Reading a minibinder's interface with D-ribose pyranase

The starting design is a helical minibinder of 72 residues that rests its third and fourth helices against D-ribose pyranase from Streptomyces phaeolivaceus. Nothing here has been measured in a lab: the structures and all changes in binding are a model's predictions.

The target sequence: MSSVNSPTGRQAVPHEPGTGGPPKGRLLHAELAALVADLRHGDTVCVGDAGAGTHSKTLIPLDPGVRRIDLGIATGVPLVTDVVDALVRAGDFRAAVVGNFTVEYNQPMHAFLVDHFGEARVTEVQHFPEWYKLRDRARAHIQTGDHSVAANVILVAGPPGPDRHAAGPDRAPGA

The starting design: SLEELRKLLDDKEMEEIEDIIEKLEKYGDGPEDHEKFYEAMGELFEFLEEVKKRHGRDVVKEVIKEVNEILQ

Modelled complex:
């Protein structure tokens, strides 16, 4: 799985701030770049397989009101994991939500997500109806060419970095 | 295809999945009856849990693949 790395040669920097995060990247796809720039805390983005959320005759059609961005080029291109990697390098995502079918039937993708976000930040929900309700509330559904079974994930946008003075999730003002 | 599903499922299971697929096709071609489509999806997911109990995860994975192809 593509992990965060930057070139390591010839650097003499003694200490790298923010060493836990992936290297920042720039999205070249204008619609994706605009989407990521517009995300706010708690917004979600769904990244789905090649058949997910398309027109009629998909397993569960996407609600027509949900913005759809189709990145599918060919079978297996891009993979959901390719798109997730690009998104997390370009924006702040704190967590992932998957359906239990992904955990059960697409263990390599589940492992990829756990490796990136940590087990505590990958939430499993019942695939029907919970997953699909969450998918339809996303700011956008990004469709890929990934044909593996249940290759779907919802990414949760986080605030810009954790609060330096807070130990847990953000609280209401005055905490 | 239905023929591939028949290789995976027994006769009772085939009757159930054919009924579910018929409902999904009937209610899935447009916005006309979202609630009935959701009910049919619920039936599908319950069916898949029963298939998992009787035949295991690998069979469910193949059934999902075939159902997706039929509904396309």
């Amino acid at each position: 799985m593509s992990s965060v790395n930057s070139p390591t040669g010839r650097q003499a920097v003694p200490h790298e701030p923010g060493t836990g995060g992936p290297p920042k990247g720039r999205l070249l796809h204008a619609e994706l770049a605009a989407l990521v720039a517009d995300l706010r805390h708690g917004d979600t983005v769904c990244v789905g397989d090649a058949g997910a959320g398309t027109h009629s005759k998909t397993l569960i059609p996407l609600d027509p009101g949900v913005r759809r961005i189709d990145l599918g080029i060919a079978t297996g291109v891009p993979l959901v994991t390719d798109v997730v990697d690009a998104l997390v390098r370009a924006g702040d995502f704190r967590a992932a939500v998957v359906g239990n079918f992904t955990v059960e039937y697409n263990q390599p993708m589940h492992a990829f997500l756990v490796d990136h976000f940590g087990e505590a930040r990958v939430t499993e929900v019942q695939h029907f109806p919970e997953w699909y309700k969450l998918r339809d509330r996303a700011r956008a559904h990004i469709q890929t060419g990934d044909h593996s079974v249940a290759a779907n994930v919802i990414l949760v946008a986080g605030p810009p970095g954790p609060d330096r003075h807070a130990a847990g999730p953000d609280r209401a003002p005055g905490a | 295809s239905l023929e591939e599903l028949r290789k995976l499922l027994d006769d009772k299971e085939m009757e159930e999945i054919e009924d579910i697929i018929e409902k999904l096709e009937k209610y899935g071609d447009g916005p006309e009856d979202h609630e009935k489509f959701y009910e049919a999806m619920g039936e599908l997911f319950e069916f898949l849990e029963e298939v998992k109990k009787r035949h295991g995860r690998d069979v469910v994975k193949e059934v999902i693949k075939e159902v997706n192809e039929i509904l396309q």

On binder helix 3, F37, Y38, M41, F45 and L48 cover a surface formed by target I60, F101, H127, F128 and P129. Binder K52 and R57 form salt bridges with target E104, while V60, K61 and I64 on helix 4 lie around target Y105 and V149. Each mutant is made from the best design so far, the working design, and compared with it.

What happens with R to W at position 57, where the binder's arginine pairs with target E104 and leans on Y105? The mutant ranks worse. It cannot be placed reliably on the target, so the reason is an inference: tryptophan offers a broad ring but no positive charge for the glutamate.

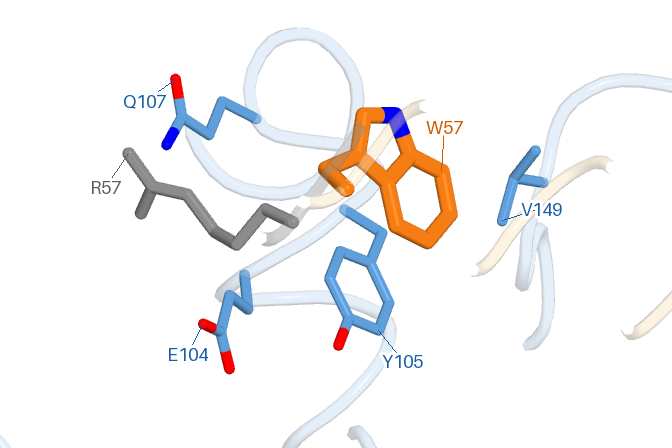
R to W at position 57 near target E104 and Y105, with the old side chain gray, the new one orange and target residues blue. Throughout, dashed lines are the polar contacts of just the one model drawn; the description keeps to bonds found in a majority of the models.

How does the binder fare with F to N at position 37 and F to E at position 45? The first ring touches target I60, and the second F101, H127 and F128. Together the mutations are predicted to impair binding, and the pose is uncertain. Losing hydrophobic surface is a plausible cause, though neither mutation can be blamed separately.

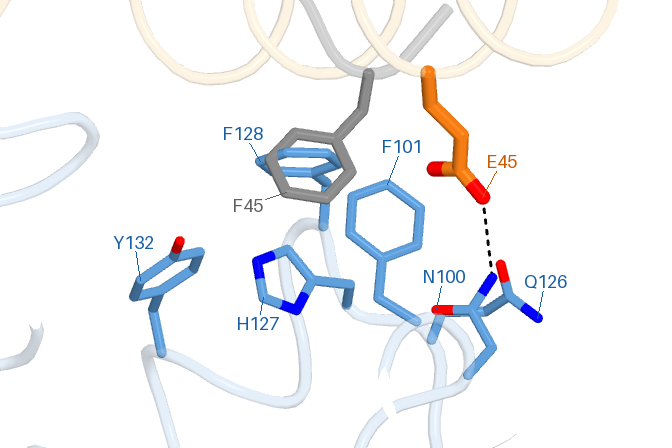
F to E at position 45, with target F101, H127 and F128.

What about Y to P at position 38, whose tyrosine lies against target F128 and P129? Predicted affinity is lower, and no dependable pose emerges. Proline removes the ring and lacks the backbone hydrogen that a helix uses for bonding, so both the contact and helix 3 may suffer.

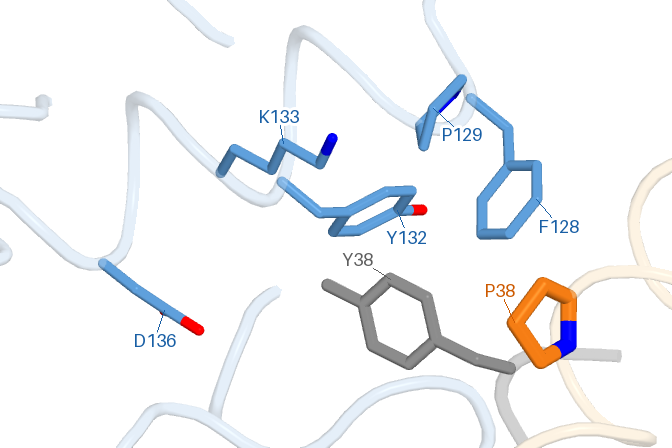
Y to P at position 38, beside target F128 and P129.

What follows from R to H at position 57 with L to I at position 71? The arginine meets target E104 and Y105, while the leucine only grazes target K57 and T58. This mutant is expected to be a weaker binder. Its contacts are unresolved, but histidine, shorter and mostly uncharged, probably pairs poorly with E104. The isoleucine's share is unknown.

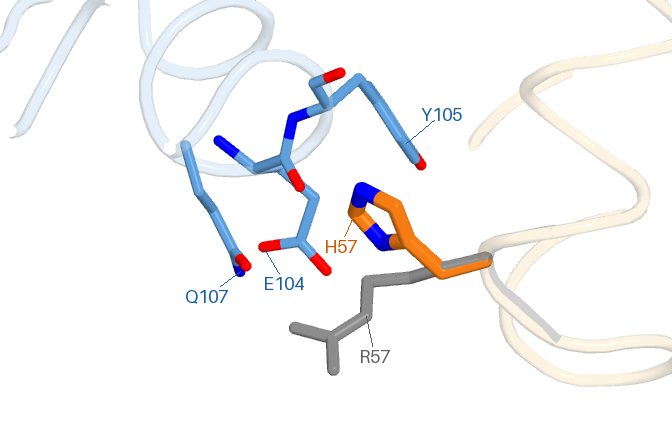
R to H at position 57, overlaid on the working design's pose near target E104 and Y105.

And if the arginine beside target E104 and Y105 gives way to something small, with R to V at position 57? The mutation is predicted to diminish binding, again without a trustworthy pose. Since tryptophan and valine both fall short, arginine's combination of reach and charge seems to be what counts.

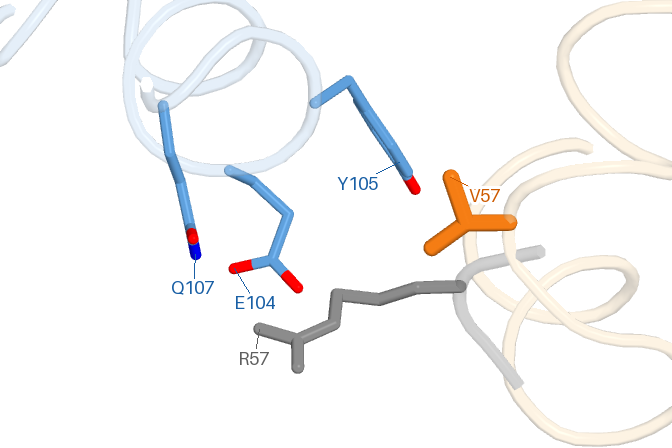
R to V at position 57, facing target E104 and Y105.

What does K to I at position 61 do, where the lysine rests on target V149? It is predicted to improve binding, and the mutant becomes the working design. Binder I61 now sits against target Y105. A compact hydrophobic side chain may suit that aromatic ring, at least in this pose.

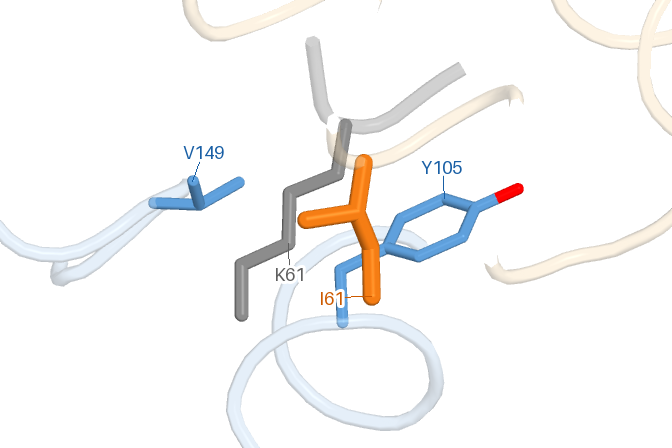
K to I at position 61, with target Y105 and V149.

How does this new working design take F to R at position 45, where the ring nestles among target F101, H127, F128 and Y132? Predicted affinity is far lower, and the binder's placement is unclear. As helix 3 currently sits, the mutation probably trades good aromatic packing for a charge without a partner.

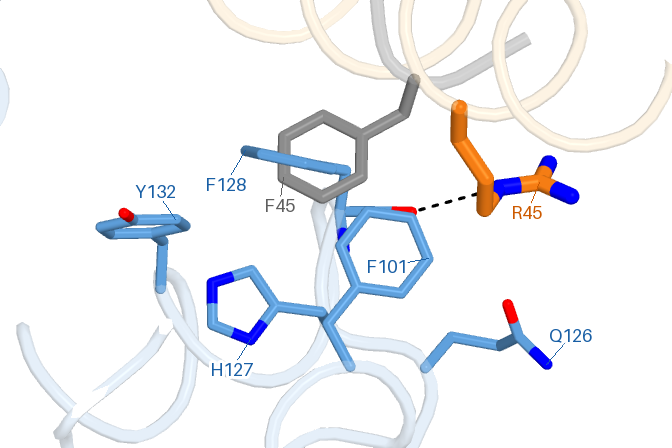
F to R at position 45, among target F101, H127, F128 and Y132.

What comes of M to L at position 41, whose methionine spans target I60 and F128? The mutant ranks worse. Leucine keeps the contact with F128 but loses I60, which suggests that the longer, more flexible methionine bridges a gap that a branched side chain cannot.

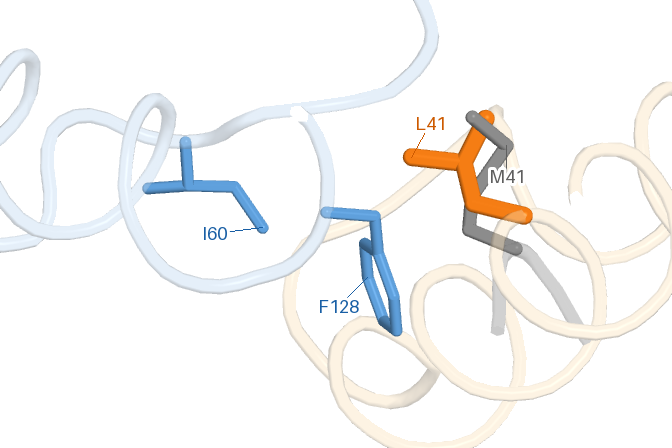
M to L at position 41, with target I60 and F128.

Does P to I at position 31 matter, given that this loop proline has no lasting contact with the target? It is predicted to impair binding. Isoleucine finds no steady partner either, but the pose shifts, and binder F37 and Y38 lose target L59 and I60, respectively. The rigid proline may help hold helix 3 in this arrangement.

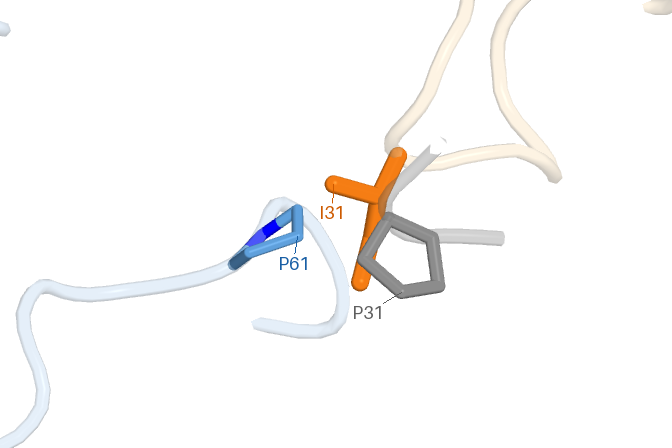
P to I at position 31, near target P61.

What of D to E at position 29, a loop aspartate that just brushes target K57? The mutant ranks about the same and is not kept. Glutamate carries the same charge and, despite its extra length, makes only the same glancing contact.

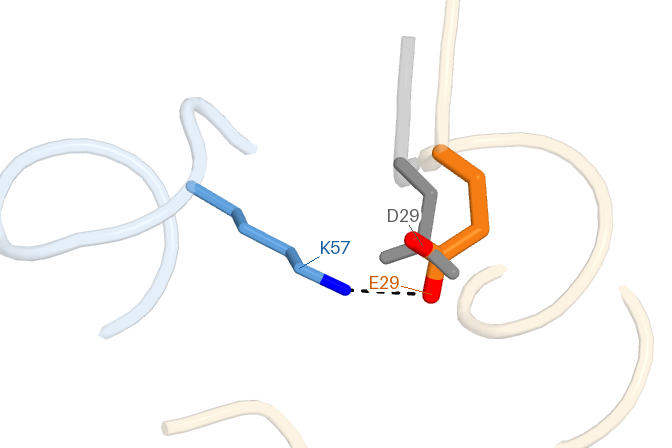
D to E at position 29, next to target K57.

What results from R to F at position 57 with V to I at position 60? Both old residues touch target Y105, and the arginine holds target E104 through a salt bridge and a hydrogen bond to its backbone. The mutant is expected to be a much weaker binder, with no reliable pose. Losing the arginine fits the earlier results, and a bulkier residue 60 might add crowding, but its effect is not isolated.

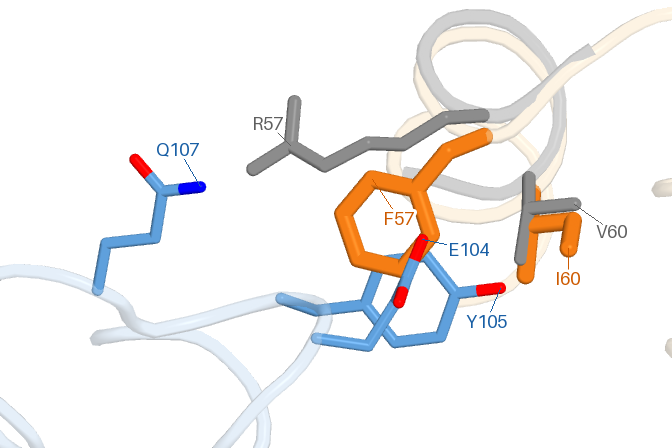
R to F at position 57 and V to I at position 60, overlaid on the working design's pose by target E104 and Y105.

How do D to E at position 29 and F to R at position 45 behave together? The aspartate skims target K57, and the phenylalanine contacts target F101, H127, F128 and Y132. The pair ranks far worse and gives no clear pose. The single mutants point to the arginine as the likely cause.

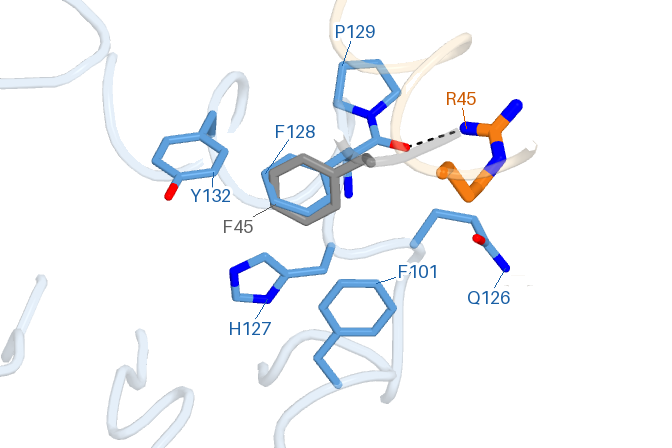
F to R at position 45 in the double mutant, with target F101, F128 and Y132.

What if D to E at position 29, near target K57, comes instead with F to W at position 37, whose ring lies on target L59, I60 and P61? This pair is predicted to boost binding greatly, and both mutations enter the working design. Binder W37 reaches a different patch, target G53, Y132 and R135, and E29 forms a salt bridge with target K57. Binder H34 gains a hydrogen bond to target D136, and binder Y38 bonds to the backbone of target Y132 and K133, while Y38 and M41 leave target I60. Because E29 alone changes little, the larger ring probably drives the gain, though the salt bridge may contribute.

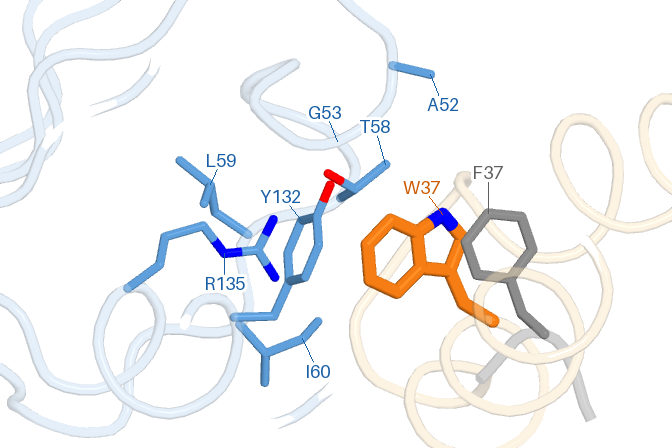
F to W at position 37, with target G53, I60, Y132 and R135.

Where do H to R at position 34 and W to Y at position 37 lead? The histidine bonds to target D136, and the tryptophan meets target G53, Y132 and R135. Predicted affinity is much lower. Binder R34 hardly reaches target P61, L62 and D63. Binder Y37 settles on target L59, I60 and P61, bonding to the backbone of T58 and L59, and binder Y38 gives up its backbone bonds and returns to target I60. The patch around target Y132 appears more valuable, although either mutation could cause its loss.

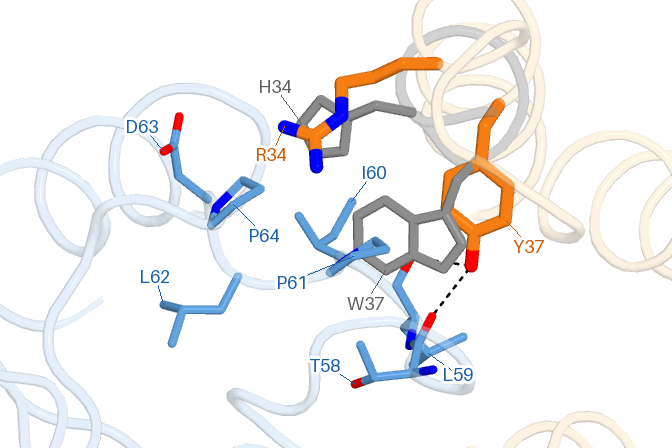
W to Y at position 37 and H to R at position 34, along target T58 to P64.

What happens now with F to R at position 45 plus L to V at position 48? Both old residues touch target F101, and the ring also meets H127, F128 and Y132. The mutant ranks better and becomes the working design. In a shifted pose, binder R45 lies along target F128, bonds to its backbone and forms a salt bridge with E130, while V48 retains target F101. Binder M41, L44 and I61 gain target P129, F128 and V149, respectively, and binder Y38 loses its backbone bonds and its contact with target F128. The arginine apparently works once its charge has a partner. The smaller valine, the mutations adopted at 29 and 37, or both may allow this.

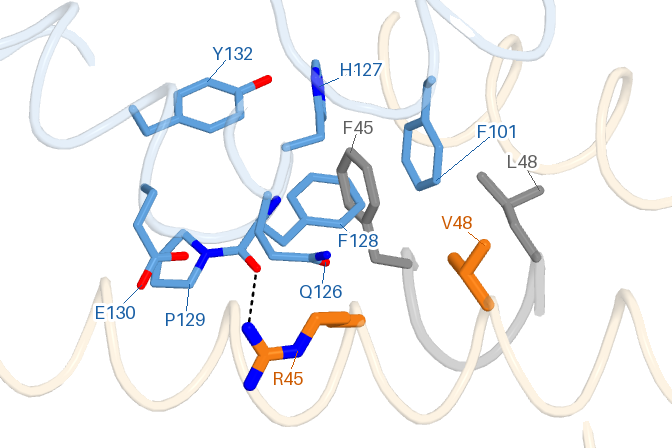
F to R at position 45 and L to V at position 48, with target F101, F128 and E130.

What is the effect of P to I at position 31 with I to K at position 61? The proline now grazes target I60, and the isoleucine contacts target Y105 and V149. Predicted affinity is about unchanged, so the working design stays. Binder I31 rests on target I60, and K61 keeps both partners, presumably through its carbon chain. Binder E29 adds packing against target K57, and the backbone of binder R57 bonds to target Y105. The earlier preferences at 31 and 61 may depend on the pose, or the two effects may cancel.

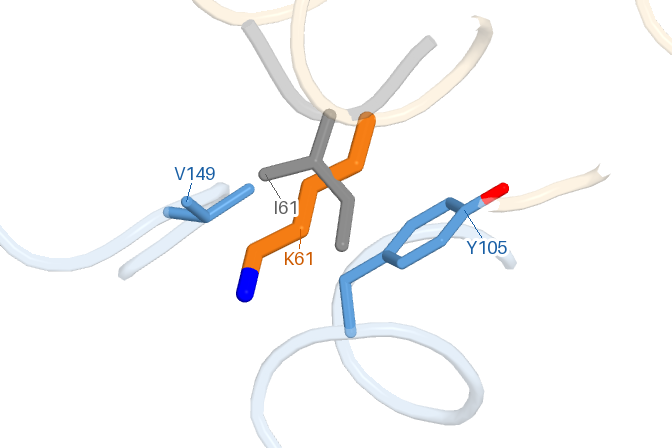
I to K at position 61, with target Y105 and V149.

The best design overall carries D to E at position 29, F to W at position 37, F to R at position 45, L to V at position 48 and K to I at position 61. It ranks far better than the start, and its interface is predicted with confidence.

Its sequence: SLEELRKLLDDKEMEEIEDIIEKLEKYGEGPEDHEKWYEAMGELREFVEEVKKRHGRDVVIEVIKEVNEILQ

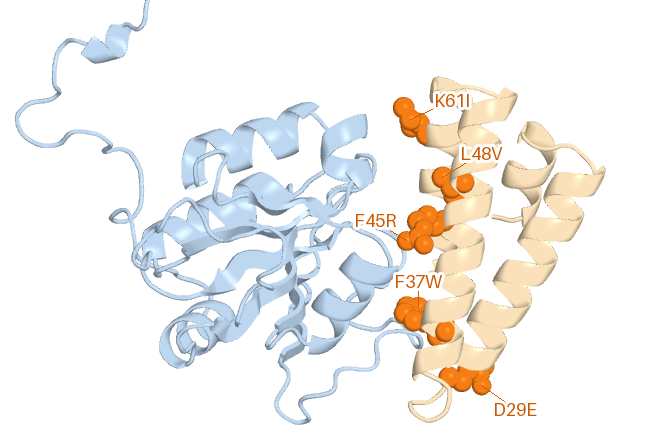
The final complex, with the target pale blue, the binder pale orange and the side chains that differ from the start as orange spheres.

The predictions favor large aromatic residues on binder helix 3: W37 against target T58 and Y132, and Y38 against target P129, Y132 and K133, with H34 and Y38 hydrogen bonding to target D136. Hydrophobic binder M41, L44 and V48 cover the surface around target F128 and F101, and V60, I61 and I64 surround target Y105. They also favor long, positive side chains beside the target's glutamates: binder K52 and R57 at E104, and R45 where the pose lets it reach E130. They argue against replacing R57, putting proline at 38, shortening M41 to leucine, exchanging H34 and W37 together, or placing a charge at 45 without a partner.